The target is a JAB1/MPN/MOV34 metalloenzyme domain-containing protein. Its site combines helices bearing aromatic side chains with loops rich in charged and polar groups.

Target sequence: MTNIATWVLKAVPGDCKSTIGHVVIESSTYNGVWKEIDQDKNMVIVGWYHSHPNIGIFLSGTDKRNMRLYHYKPYQIAIVIDPIQNLRGTFGWQNGKLKRLGDRSIIFGGDYKKYFHGNRKYGDKFSWENENIILKKVYISKDAVNTMEDHTRQGIPYEVGGLLIGRPSIIENEQ

Starting nanobody: EVQLVESGGGVVQPGGSLRLSCVASRIDVSKDLMAWYRQTPGNQRDWLATIFPDGKKFYADSVKGRFTVSRDNAKNTVYLQMNSLRPEDTALYYCRDDNNAYWGQGTLVTVSS

Folding the sequences together gives this model.
Amino acid sequence: MTNIATWVLKAVPGDCKSTIGHVVIESSTYNGVWKEIDQDKNMVIVGWYHSHPNIGIFLSGTDKRNMRLYHYKPYQIAIVIDPIQNLRGTFGWQNGKLKRLGDRSIIFGGDYKKYFHGNRKYGDKFSWENENIILKKVYISKDAVNTMEDHTRQGIPYEVGGLLIGRPSIIENEQ
Amino acid sequence: EVQLVESGGGVVQPGGSLRLSCVASRIDVSKDLMAWYRQTPGNQRDWLATIFPDGKKFYADSVKGRFTVSRDNAKNTVYLQMNSLRPEDTALYYCRDDNNAYWGQGTLVTVSS
């Protein structure tokens, strides 16, 4: 059983066509992602976010399918924001099943640079194909939160979304 | 240790074609998000193409219609077919495992008369 954390450093708003109940991530969104990766070669896509204006926090059947097809690694997450009800929730993989993470697992802030200075060697060699992986913590930077909240608020009444950029880490037993 | 080894670069005239190969070891390319990038001297790297495990493909506008990414799972290899090459396609081409941030060392493509 290996415990991991997901660090969300940046949110990249999608160049999405407005449709109710569906968010389509266009190829142009990946250009924004790759610019962030060029700044830190160790960054990867750690998930996605989208909004549910005034309908609450859940993953639809379409959202679950998108997770299985495009965000299937144990460290990848979905953040759902309801900018009208002022709610948010984070969903991740727990033993191969999508589950909403408890509020105590979600940490706003954290010092990415300090943390990864001592942990780089573990992340470079880990196989993410291990079925015994437990996502314990999600750290979300202030920048990512502000970007997602501004984007989803400005998108009312439509569903909008984007990609999450960051880095997974292994939580050592003595941590 | 994971290795990504690109090959197939070379010198080609404008309008020509090349196929790049990226052979992976110690990862399964059929289970990871695999991508191609290129870099010209003095510039940042540009994303070109991505292939998902289910076979869905995305391309940068600059190469859409000219480049095709593909995969051979039995050979654990990702390909970039480059057609209608232009002098501005001259670059060092990299393969990356976008789930694990593994980079190849690159293969040089030169398009010139």

Every structure and binding outcome here comes from computation rather than experiment. Numbering is sequential along each chain, with no antibody scheme.

At the start, the nanobody's framework Tyr37 and Trp47 lie against target Trp34, and CDR2 covers target Tyr30, Tyr70 and Tyr72. CDR1 meets target Lys73, while CDR3 hydrogen-bonds to several target loops. Each round makes swaps in the parent sequence, the best nanobody so far.

Round 1 is Asp32Tyr + Arg96Gly + Ala101Leu. In CDR1, Asp32 forms a salt bridge with target Lys73. In CDR3, Arg96 rests on target Ile37 and hydrogen-bonds to the target backbone at Lys41 and Met43, while Ala101 touches target Asn42. The combination is predicted to diminish binding sharply. The model cannot place the nanobody reliably, so there are no new contacts to read. Lost polar bonds or added bulk could be responsible, but no swap is isolated.

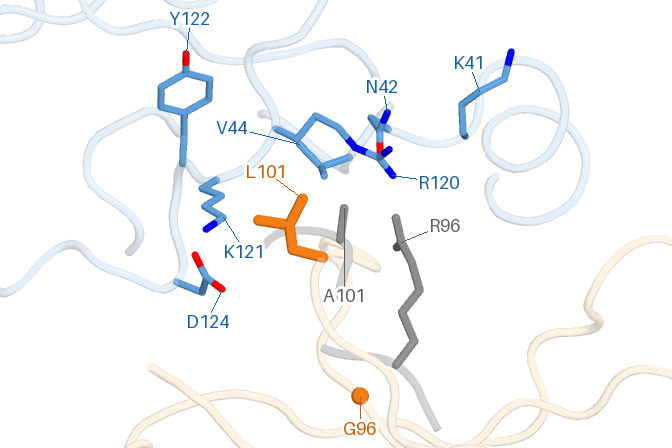
Ala101Leu and Arg96Gly near target Lys41 and Asn42, with old side chains gray, new ones orange and target residues blue. The close-ups each come from a single predicted structure, whose polar contacts are dashed; a bond that most other predictions lack is treated as absent in the text.

Round 2, Arg96Met + Tyr102Glu, replaces the same arginine and a CDR3 tyrosine that hydrogen-bonds to the backbone of target Asp124. Predicted binding is about the same, and the parent sequence stays. Neither new residue keeps a steady contact, but the nanobody shifts, gaining hydrogen bonds to target Tyr72 and a salt bridge from its Asp98 to target Lys73. These may offset the losses.

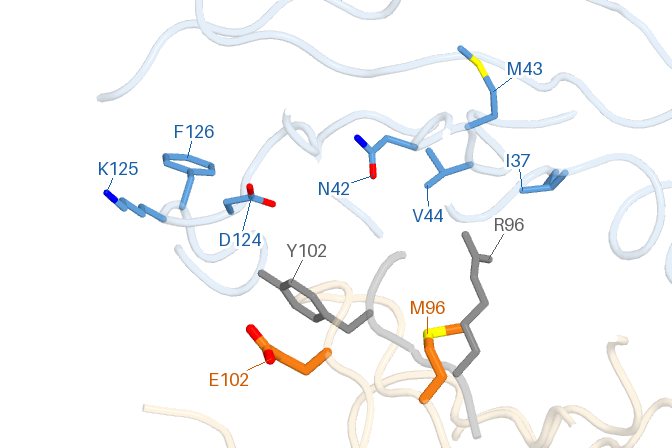
Arg96Met and Tyr102Glu with target Ile37, Met43 and Asp124.

Round 3 tries Ala101Phe, at the methyl group lying against target Asn42. This is predicted to diminish binding greatly, and again no reliable pose emerges. The position probably lacks room for a large side chain, which would also fit the leucine in round 1.

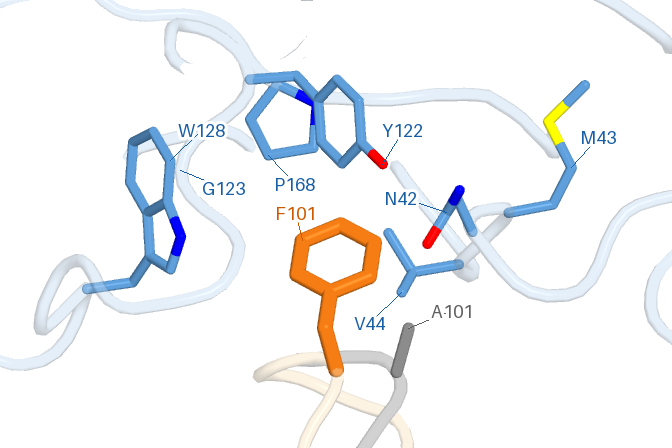
Ala101Phe among target Asn42, Tyr122 and Trp128.

Round 4 is Lys31Gly + Lys56Thr. Lys31 in CDR1 touches target Glu129 and bonds through its backbone to target Lys73, while Lys56 in CDR2 leans on target Tyr70. The pair is predicted to boost binding and is carried forward. Gly31 keeps the backbone bond, which needs no side chain, and Thr56 only grazes the tyrosine. Shedding two long, flexible, charged side chains may help, but the contacts offer no clear explanation.

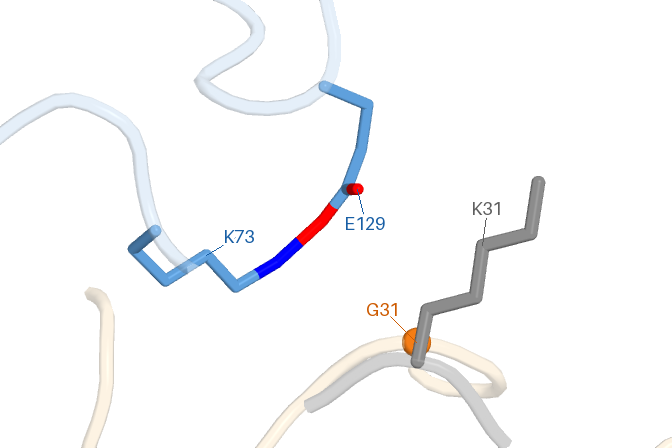
Lys31Gly beside target Lys73 and Glu129.

In round 5, Leu33Ala shortens a CDR1 residue that just brushes target Tyr72. A boost in binding is predicted, so Ala33 joins the parent sequence. Its backbone now hydrogen-bonds to that tyrosine. The smaller side chain likely lets the main chain approach more closely, so removing atoms can create a contact.

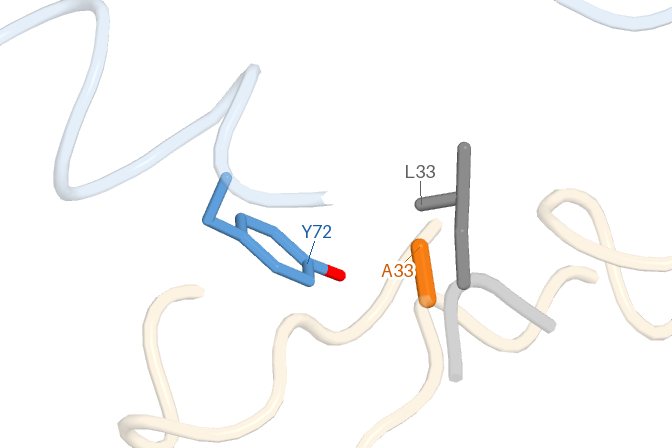
Leu33Ala next to target Tyr72.

Round 6 brings Phe58Leu + Asp98Gln + Asn99Asp. Phe58 in CDR2 now sits against target Ile25 and Tyr70. In CDR3, Asp98 skims target Val44, while Asn99 hydrogen-bonds to target Tyr72 and Tyr75 and touches target Lys73. Together the swaps are predicted to boost binding, and all three are kept.

Leu58 nestles against target Ile25 and Tyr30, a natural setting for an aliphatic side chain. Gln98 makes only glancing contacts. Asp99 retains both hydrogen bonds, adds packing against target Tyr72 and puts a negative charge by target Lys73. Elsewhere, Thr56 gains a hydrogen bond to target Tyr70 and the binder's Tyr59 backbone gains one to target Ser27, though Gly31 loses its bond. Better fit and charge pairing may both contribute, but their shares cannot be separated.

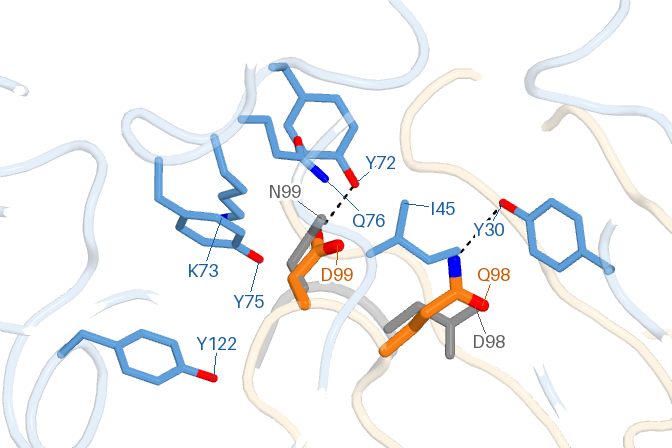
Asn99Asp and Asp98Gln with target Tyr30, Tyr72, Lys73 and Tyr75.

Round 7 is Asp32Asn + Asp54Pro. Asp32 pairs with target Lys73 but also lies near the like charge of target Glu129, and Asp54 in CDR2 rests on target Leu69. The swaps are predicted to diminish binding steeply. Asn32 hydrogen-bonds to both charged neighbours and Pro54 still meets the leucine, but the nanobody shifts, and its Tyr37 and Gln44 leave target Trp34 and Asp38. Either the lost salt bridge or the proline could be costly.

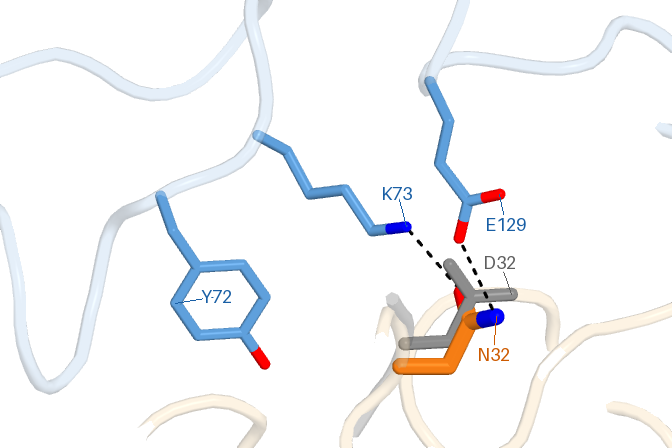
Asp32Asn near target Tyr72, Lys73 and Glu129.

Round 8 takes Asp54Pro alone, at the contact with target Leu69. It too is predicted to diminish binding sharply. That contact survives, but the nanobody moves, losing the same framework contacts and the Ala33 hydrogen bond. Proline restricts the backbone and lacks an amide hydrogen, so it may reshape the CDR2 turn. Since it suffices for a large loss, round 7 says little about Asn32.

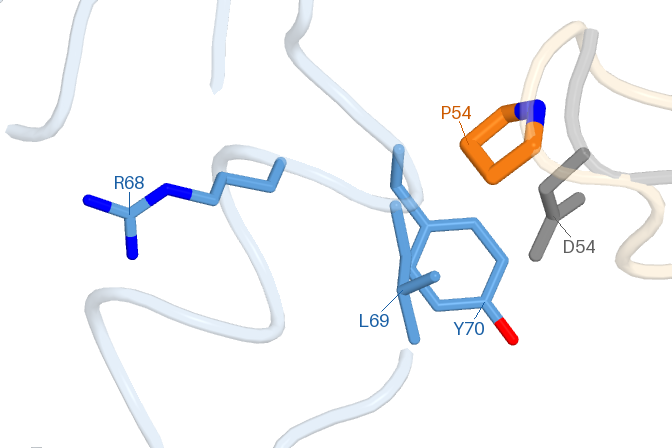
Asp54Pro beside target Arg68, Leu69 and Tyr70.

Round 9, Leu58Ser, replaces the side chain lying on target Ile25 and Tyr30. Binding is predicted to diminish greatly. Serine finds no stable partner, and the hydrogen bonds from binder Thr56 and Tyr59 disappear. A new salt bridge from binder Arg45 to target Asp38 does not make up the difference. A small polar residue probably leaves this hydrophobic patch uncovered.

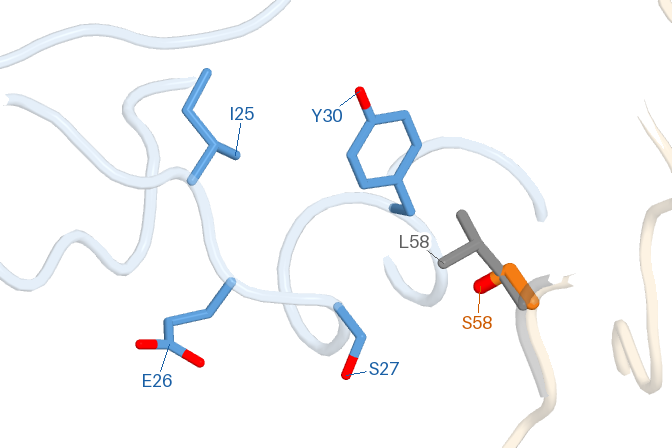
Leu58Ser with target Ile25, Ser27 and Tyr30.

In round 10, Pro53Val alters the CDR2 residue resting on target Tyr72. The prediction is for much diminished binding. Valine still touches the ring, but binder Ala33 loses its bond to that tyrosine, Asp99 stops packing against it, and Asp54 leaves target Leu69. In this loop context, proline's rigidity may hold neighbouring contacts in register.

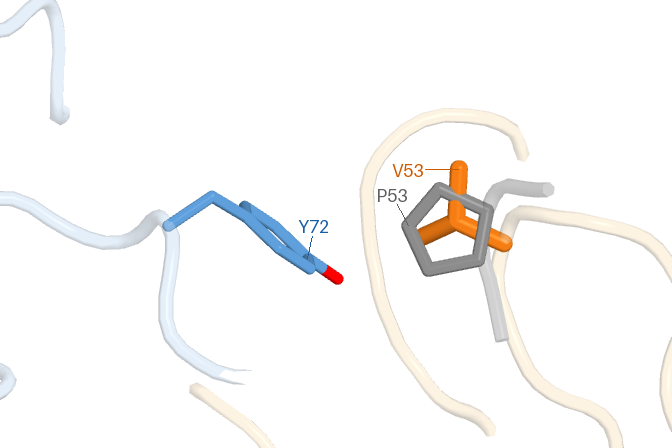
Pro53Val against target Tyr72.

Round 11 combines Gly31Leu + Asp32Asn + Asp54Pro. Gly31 scarcely reaches target Tyr72 and Lys73, Asp32 bridges to that lysine, and Asp54 touches target Leu69. The set is predicted to diminish binding heavily. The Leu31 backbone bonds to the lysine, but Asn32 only grazes it. Pro54 keeps its contact, while the nanobody shifts and again loses framework packing. The result resembles that of Pro54 alone, with no rescue from these CDR1 swaps.

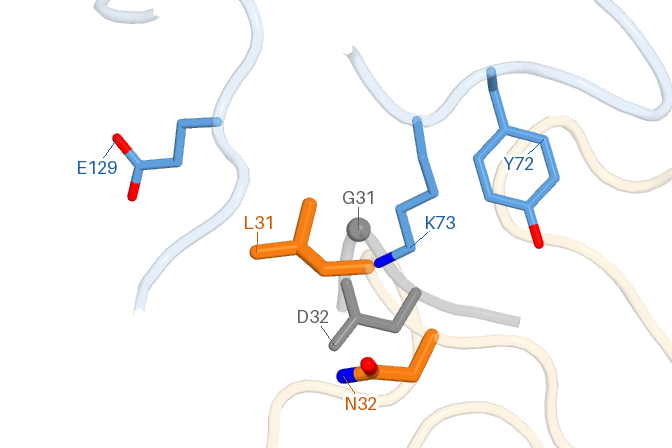
Asp32Asn and Gly31Leu near target Tyr72, Lys73 and Glu129.

Round 12 is Gly31Leu + Pro53Val + Asp54Pro, changing that lightly engaged glycine and the CDR2 residues on target Tyr72 and Leu69. Predicted binding holds roughly level, and the parent sequence is retained. Leu31 bonds through its backbone to target Lys73 and touches target Glu129. Val53 adds a backbone bond to target Tyr72, which Pro54 also reaches. The shifted pose still gives up the binder's Tyr37 and Gln44 contacts, so their loss alone cannot explain the earlier drops. Two individually damaging swaps are tolerated here, perhaps because the new contacts compensate.

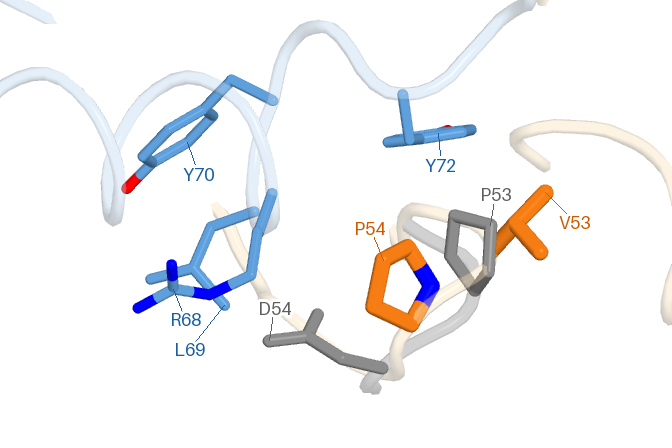
Asp54Pro and Pro53Val with target Leu69, Tyr70 and Tyr72.

Round 13 makes Pro53Val + Asp54Pro at those same contacts with target Tyr72 and Leu69, leaving Gly31 in place. This is predicted to diminish binding, though less than either swap alone. Both new residues engage the target as in round 12, and the Ala33 bond is again lost. The comparison suggests that the two partly accommodate each other, and that Leu31 helps in this particular setting.

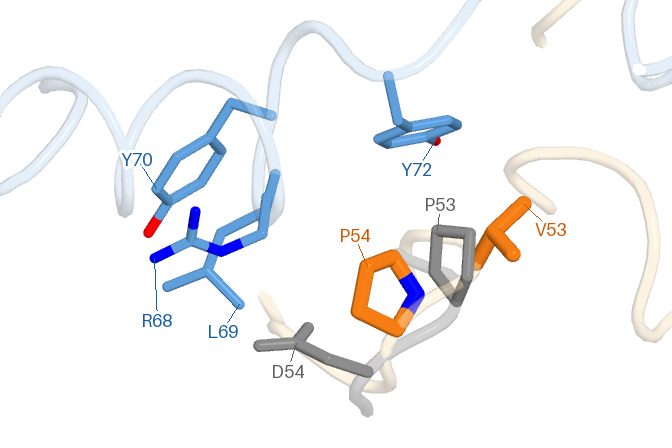
Asp54Pro and Pro53Val beside target Arg68, Leu69 and Tyr72.

Round 14 is Leu58Tyr + Tyr59Val + Asp99Asn. Leu58 covers target Ile25 and Tyr30, the Tyr59 backbone bonds to target Ser27, and Asp99 engages target Tyr72, Lys73 and Tyr75. Modelled binding diminishes sharply. Tyr58 keeps both packing partners, but Val59 hardly reaches the serine. Asn99 bonds to target Tyr75 and Tyr122 while losing its hold on target Tyr72. Removing the negative charge beside the lysine may matter, though either CDR2 swap could also be responsible.

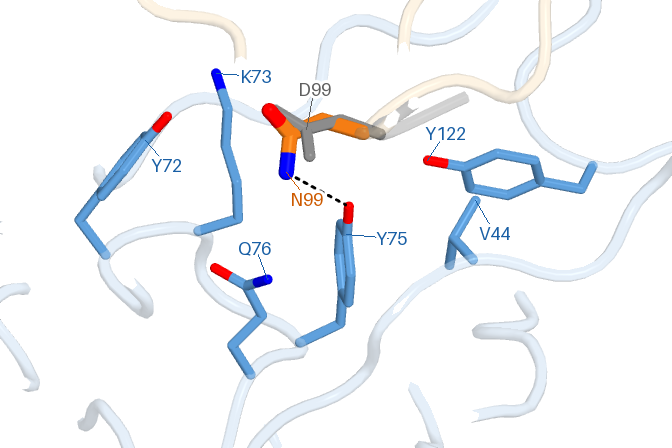
Asp99Asn among target Tyr72, Lys73, Tyr75 and Tyr122.

Round 15 tries Gly31Val, where glycine lightly brushes target Tyr72 and Lys73. The prediction is essentially unchanged, and glycine stays. Valine only skims those residues and target Glu129, suggesting that this position lies at the rim, where a side chain adds little by itself.

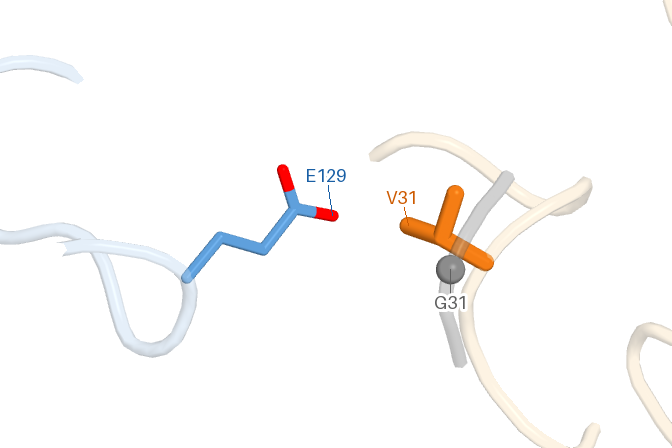
Gly31Val near target Glu129.

Round 16 pairs Gly31Leu + Asp54Pro, at the same glycine and the aspartate on target Leu69. The pair is predicted to diminish binding greatly. Both new residues make the contacts seen in round 12, and the pose shifts with similar losses, so contacts at these two positions do not explain the difference. Leu31 apparently offsets Pro54 only when Val53 is also present.

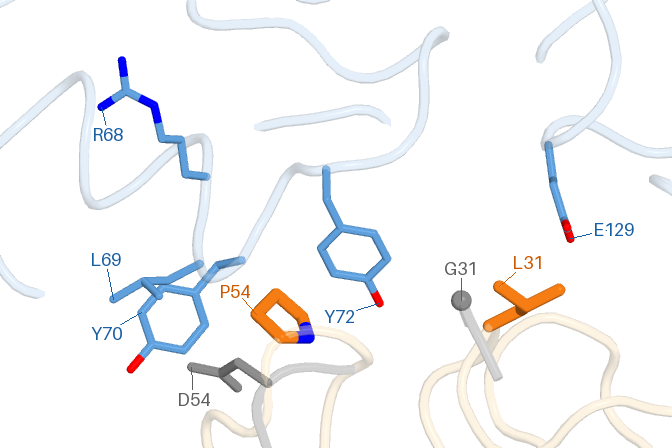
Asp54Pro and Gly31Leu with target Leu69, Tyr72 and Glu129.

The best design is the one from round 6, carrying Lys31Gly + Leu33Ala + Lys56Thr + Phe58Leu + Asp98Gln + Asn99Asp. Together these swaps are predicted to boost binding greatly over the start, with a confidently modelled interface.

Final nanobody: EVQLVESGGGVVQPGGSLRLSCVASRIDVSGDAMAWYRQTPGNQRDWLATIFPDGTKLYADSVKGRFTVSRDNAKNTVYLQMNSLRPEDTALYYCRDQDNAYWGQGTLVTVSS

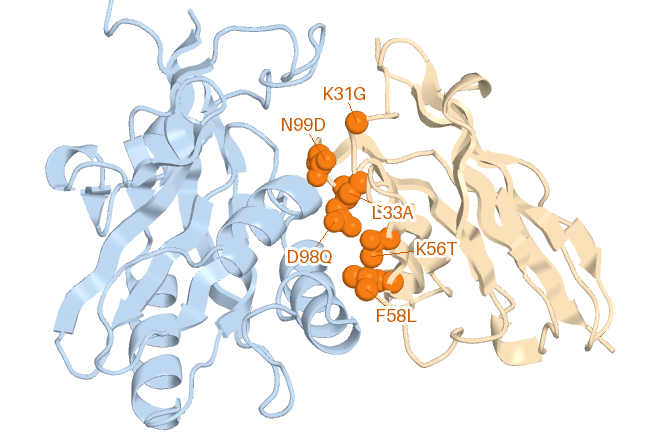
The whole final complex, with the target pale blue, the binder pale orange and side chains that differ from the start as orange spheres.

For this target, the predictions favor a binder that covers the helical aromatics and surrounds target Tyr72 and Lys73 with close contacts. In the best design, framework Tyr37 and Trp47 cover target Trp34, Phe52 spans target Tyr30 and Tyr70, and Arg96, Tyr102 and Trp103 hydrogen-bond to the target backbone. Single swaps support a small alanine at binder position 33, proline at 53 and a hydrophobic leucine at 58. Aspartates at 32 and 99 suit target Lys73, and threonine at 56 can bond to target Tyr70, though these were tested only in combinations. Binder position 31 accepts glycine or valine.

The predictions disfavor bulk at binder position 101, a small polar residue at 58, and either Pro53Val or Asp54Pro alone. The CDR2 turn is best left as Pro53 and Asp54, since altering it only breaks even when positions 31, 53 and 54 change together.